Scientist: The target is a bacterial site-specific DNA-methyltransferase (adenine-specific).

Target sequence: MATRSTKINQKADLIWAIADKLTGVYKPHEYGDVILPLTVIRRFDCILCDTKDAVLKKYDEVKNLLMKDVLLRKTSKFYFYNTSKYTFERLMDDPDHIEYNFRDYLNGFSENVQNILEKFKFDGHITTMANKGIFYIVLKEYTTDRGNLHPDEISNLEMGYIFEKIIRRFSESHNEDAGQQSGD

Starting minibinder sequence: MAGIEAAFQRLFGYIEDHPDAPEARRRFEAVKRSRGGEQRRRLRAAYFLVGQLFFESVLEMLRSNV

Here is the predicted structure of the unmutated complex.
């Protein structure tokens, strides 16, 4: 079993792998604007995975009820849920429609998650990455072993360390762009 | 410092409503009043807090939006 430091270093490798895919499409100081929201969304995907199918079944029963939101949160076991048929893993089955399917996936989130996603302004990034042909491979990085952000693997405290690494890495990259051009 | 300050201002926008956001701002201001090894230590302490507050702010928005 990996230690906390080793697990967090594996997630640093995920961040670097995604950054490689963003090269030529985004500037390094912009990578955080893409990686932070995607990592949050993937964490939600991982949190919900153990109760997802129960939520989908319950949704068929309750989708027209006034109490729908309360009942679906009870079924998910969390303050949020997703009623789309997709997960990150299921999205990989149809690469040609990834843009449309990912938007369907996001629309399946409960309203509280959708409010958070609006703050990220992520819709424009979906368009940009899809138009440049990189969106599928960026999402696919999150479905590898190092992209597993399930709470059994990564605690909320450890997620804080992962977000700190994202923030520090691309702040330092921005600083290096401004100050250190000489290489090594 | 200019690039680092711009990055903090952008990131601070994500956490500005968190009750501990003033502490994050205080840590960043302390970075500006230091040099050398102390400056790097203070910078890492500021990054650590912002990272923690980012995800806490996300979780709080989930809870408060019902």
């Amino acid at each position: 079993m990996a230690t906390r430091s080793t697990k967090i270093n594996q997630k640093a490798d995920l961040i670097w792998a995604i950054a490689d895919k963003l090269t030529g499409v985004y500037k390094p100081h912009e990578y955080g604007d893409v990686i932070l929201p995607l990592t949050v969304i993937r964490r939600f995907d991982c949190i919900l995975c153990d109760t997802k199918d129960a939520v989908l079944k319950k949704y068929d029963e309750v989708k027209n009820l006034l109490m729908k939101d309360v009942l679906l949160r009870k079924t998910s076991k969390f303050y949020f849920y997703n009623t789309s048929k997709y997960t990150f893993e299921r999205l990989m089955d149809d690469p040609d429609h990834i843009e449309y399917n990912f938007r369907d996936y996001l629309n399946g989130f409960s309203e509280n998650v959708q409010n958070i996603l609006e703050k990220f302004k992520f819709d424009g990034h979906i368009t940009t990455m899809a138009n440049k042909g990189i969106f599928y491979i960026v999402l696919k990085e999150y479905t590898t072993d190092r992209g597993n952000l399930h709470p059994d693997e990564i605690s909320n405290l450890e997620m804080g360390y992962i977000f700190e690494k994202i923030i520090r890495r691309f702040s330092e990259s921005h600083n290096e762009d401004a100050g250190q051009q000489s290489g090594d | 410092m200019a690039g680092i300050e711009a990055a903090f201002q952008r990131l601070f926008g994500y956490i500005e409503d968190h009750p501990d956001a003033p502490e994050a701002r205080r840590r960043f201001e302390a970075v500006k009043r230091s040099r050398g090894g102390e400056q790097r230590r203070r910078l890492r302490a500021a990054y650590f807090l912002v990272g923690q507050l980012f995800f806490e702010s996300v979780l709080e928005m989930l809870r408060s939006n019902v």

Colleague: All structures and effects of sequence changes here are computed predictions, not measurements.

Scientist: Does R10Y, in the binder's first helix, strengthen or weaken the complex?

Colleague: Neither, by the prediction. The binder's arginine forms a salt bridge with target D33, whereas tyrosine only grazes that area. Elsewhere, binder Y14 gains hydrogen bonds to the target backbone at K119 and F120, which may offset the loss. The starting design remains our reference.

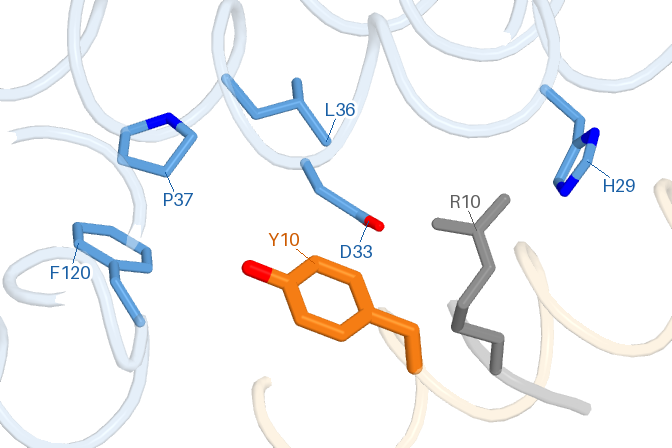
R10Y, with the old side chain gray, the new one orange, and target H29, D33, L36, P37 and F120 blue. Each close-up shows one of several predicted models, with close polar atoms joined by dashes; the text counts only contacts that most of the models share.

Scientist: If F55Y were adopted in helix 3, would it be worth keeping?

Colleague: Yes, predicted binding improves. The ring still rests against target N156, M159 and F163, and now also packs against and hydrogen bonds to target R43. The hydroxyl seems to add a polar partner without sacrificing aromatic packing. This becomes the reference.

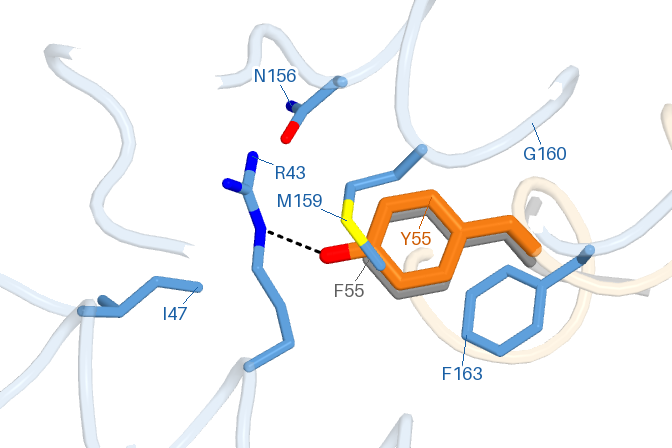
F55Y among target R43, N156, M159 and F163.

Scientist: Is binding enhanced by F48R, on the same helix?

Colleague: Yes, it is predicted to be. Both side chains lie against target Y161 and E164, but arginine adds a salt bridge to that glutamate. A positive charge probably suits this acidic spot better than a nonpolar ring. R48 joins Y55 in the reference.

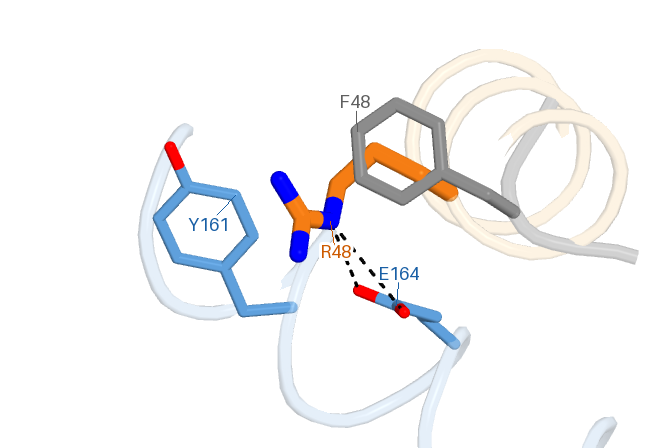
F48R beside target Y161 and E164.

Scientist: Would G51L, also in helix 3, make it bind any differently?

Colleague: Yes, far more weakly in the prediction. Glycine just brushes target G160, F163, E164 and I167. Leucine presses on I167, the binder shifts, and its R48 loses the salt bridge to target E164. The likely reading is that glycine lets the helix sit close, where there is little room for bulk. G51 stays.

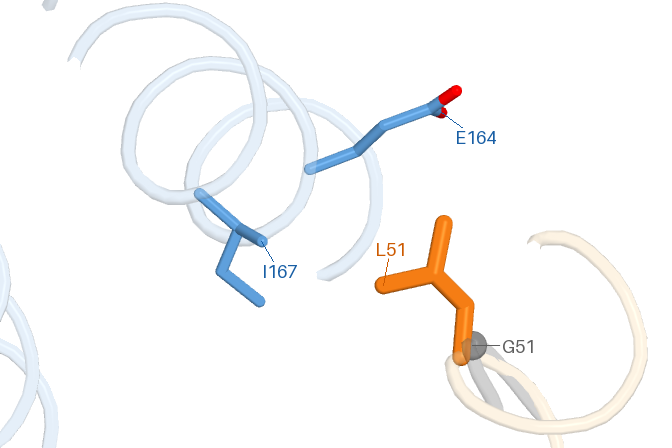
G51L near target E164 and I167, with the old binder overlaid on the new pose.

Scientist: Does Y55R strengthen or weaken the complex?

Colleague: It greatly weakens the modelled complex. Arginine gives up the tyrosine's contacts, instead touching target G160 and pairing with target E164. The binder moves, and its R48 loses its own bridge to E164. Apparently the new ion pair cannot make up for both that bridge and the aromatic packing. The reference keeps Y55.

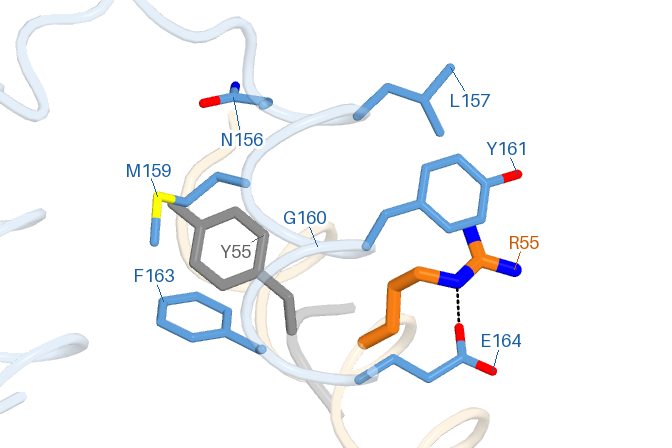
Y55R with target N156, M159, G160, F163 and E164.

Scientist: Would R48W be worth adopting?

Colleague: No, predicted binding declines. Tryptophan packs against target Y161 and hydrogen bonds to it, but loses the packing and salt bridge with target E164. Arginine has now outranked two aromatic residues here, which suggests that charge pairing matters more than a broad ring. R48 stays.

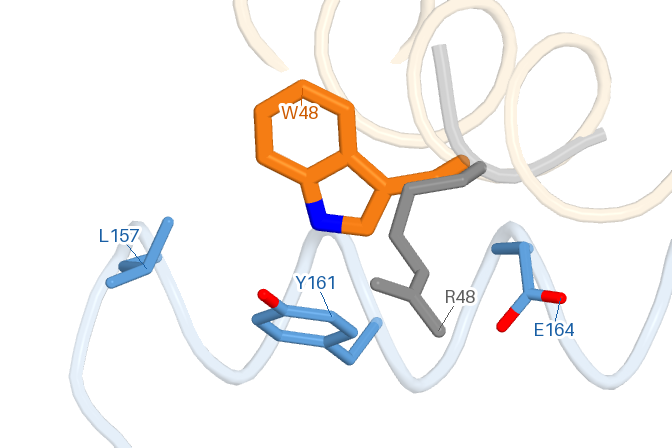
R48W next to target L157, Y161 and E164.

Scientist: Is binding enhanced by Y47S+Y55W, both in helix 3?

Colleague: Yes, the predicted gain is large. Tryptophan keeps the packing against target R43, N156, M159 and F163, extends to V40 and F44, and hydrogen bonds to N156 in place of R43. Serine still touches target I167 and R168 but no longer S171. Meanwhile, binder I4 reaches target S171, and binder F8 and V50 reach target I167.

The larger ring may fill its mostly hydrophobic pocket better, while serine may let its neighbours come closer. This round cannot separate the two effects, and both replacements enter the reference.

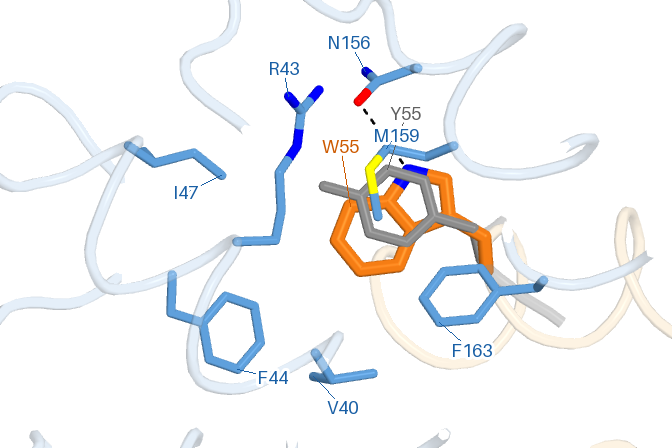
Y55W among target V40, R43, F44, N156, M159 and F163.

Scientist: Would the neighbouring replacement F54I make it bind any differently?

Colleague: Essentially no differently, as modelled. Phenylalanine contacts target L36, V40, F120 and F163, while isoleucine keeps L36 and F163. Binder R10 also gains a hydrogen bond to the backbone of target H29. A smaller hydrophobic side chain seems adequate, but the reference retains F54.

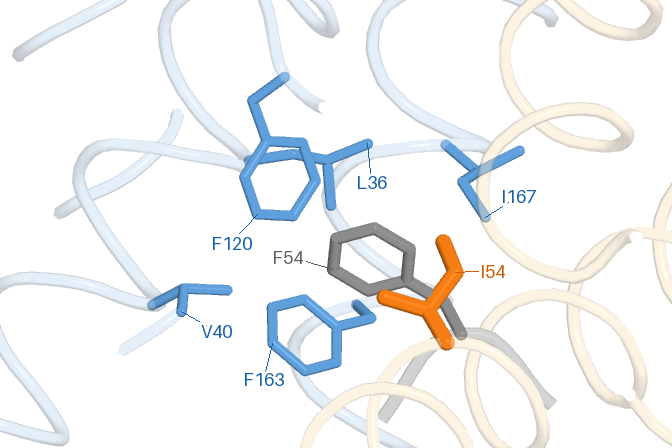
F54I facing target L36, V40, F120 and F163.

Scientist: Does G3L, early in helix 1, strengthen or weaken the complex?

Colleague: It is expected to do neither. Glycine hardly reaches target H29, whereas leucine lies against both H29 and H174 of the target. Added contact does not always bring an advantage, and the contacts alone don't say why. G3 stays.

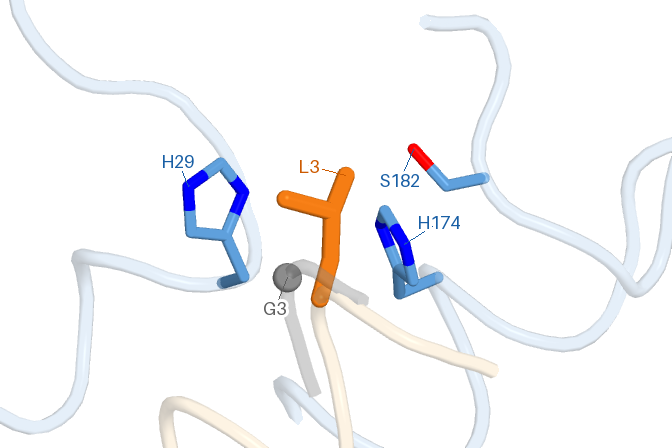
G3L with target H29, H174 and S182.

Scientist: If R44Q were adopted in helix 3, would it be worth keeping?

Colleague: Not especially; computed binding barely changes. Binder R44 leans on target R168, putting two positive charges close together. Glutamine keeps the packing and removes the like charge, so any repulsion was probably minor. The reference is unchanged.

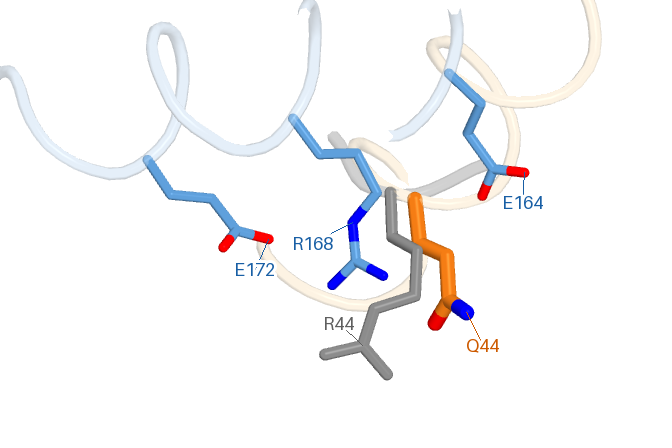
R44Q near target E164, R168 and E172.

Scientist: Is binding enhanced by R10K?

Colleague: No, it is essentially unaltered in the prediction. Lysine preserves the salt bridge to target D33, though not arginine's packing against it. Since tyrosine was tolerated earlier too, this position appears permissive. R10 stays.

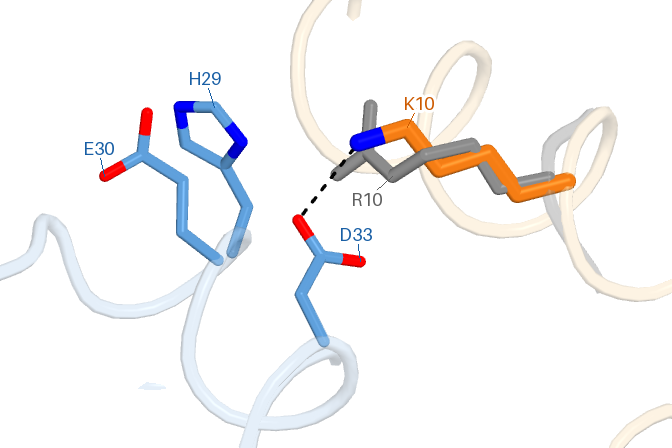
R10K beside target H29, E30 and D33.

Scientist: Would F8W, in helix 1, make it bind any differently from the reference?

Colleague: Yes, it is predicted to bind more strongly. Tryptophan keeps phenylalanine's contact with target I167 and adds a hydrogen bond to target S171, while binder L43 gains contact with target E172. The indole NH, a donor that phenylalanine lacks, plausibly explains the benefit. W8 goes into the reference.

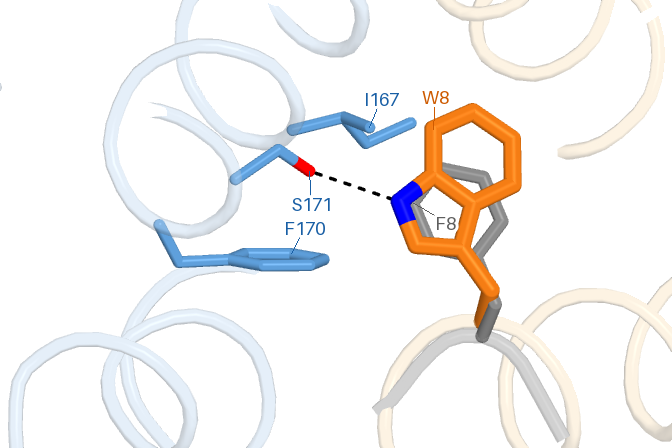
F8W against target I167, F170 and S171.

Scientist: Does R40A, in helix 3, strengthen or weaken the complex?

Colleague: Neither, as computed. The salt bridge to target D177 disappears, and alanine finds no lasting partner, though binder V66 picks up target Y79. Salt bridges exposed to water often contribute little, which may be the case here. The reference keeps R40.

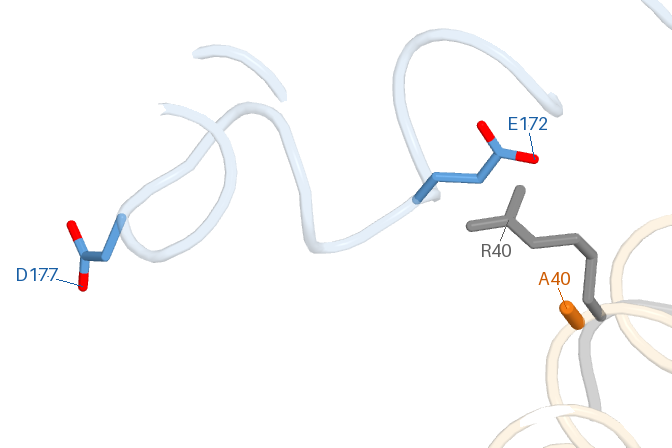
R40A with target E172 and D177.

Scientist: Would Y14I, in helix 1, be worth keeping?

Colleague: Not particularly; predicted binding hardly moves. Tyrosine rests on target F120, and isoleucine touches both that ring and target K119. Binder V66 again meets target Y79. Nonpolar contact seems sufficient here, with or without a ring. Y14 stays.

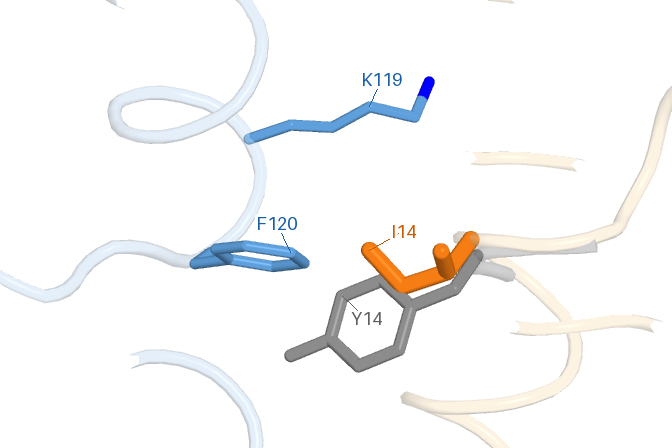
Y14I beside target K119 and F120.

Scientist: Is binding enhanced by S47V?

Colleague: No, it is predicted to be diminished. Valine keeps serine's contacts with target I167 and R168 and adds target E164, so lost contacts don't explain it. Perhaps a branched, nonpolar group sits less comfortably between those charged residues than a small polar one. S47 stays.

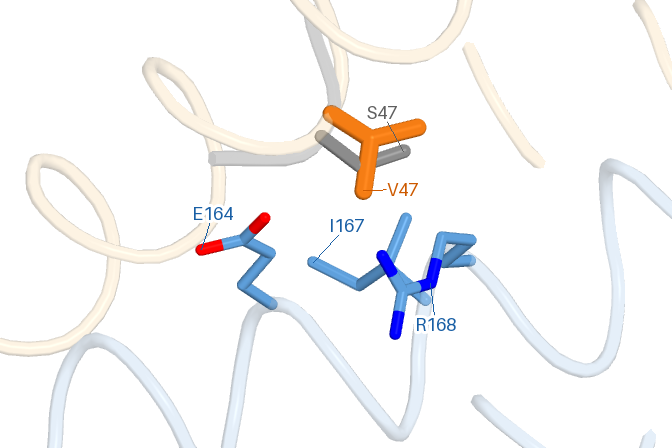
S47V among target E164, I167 and R168.

Scientist: Which design ranks best overall?

Colleague: The one carrying F8W+Y47S+F48R+F55W relative to the start. Its predicted binding is far better, and its interface is modelled with confidence.

Its sequence: MAGIEAAWQRLFGYIEDHPDAPEARRRFEAVKRSRGGEQRRRLRAASRLVGQLFWESVLEMLRSNV

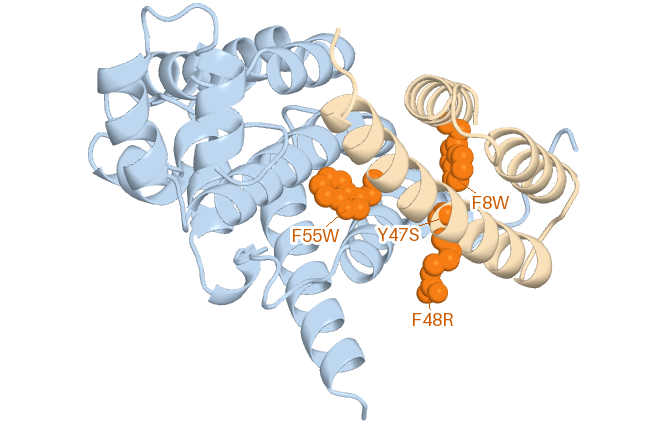
The whole final complex, with the target pale blue, the binder pale orange, and side chains that differ from the start as orange spheres.

Scientist: What does this target want from a binder, then?

Colleague: The predictions favor an interface carried mainly by the hydrophobic face of binder helix 3. Position 55 prefers an aromatic side chain that can also hydrogen bond, with tryptophan in the best design reaching target V40, F44, N156 and F163. Binder F54, V58, M61 and L62 continue that face, although only F54 was varied, and isoleucine serves about as well there.

They also favor arginine at binder position 48 to pair with target E164, glycine at binder 51, and tryptophan at binder 8 to meet target I167 and S171. Serine at binder 47 outranks valine, but its advantage over tyrosine is never isolated from the change at 55.

What they argue against in the binder is leucine's bulk at 51, arginine in place of the ring at 55, an aromatic residue at 48, and valine at 47. Binder positions 3, 10, 14, 40 and 44 tolerate the replacements tried, with little predicted gain or loss.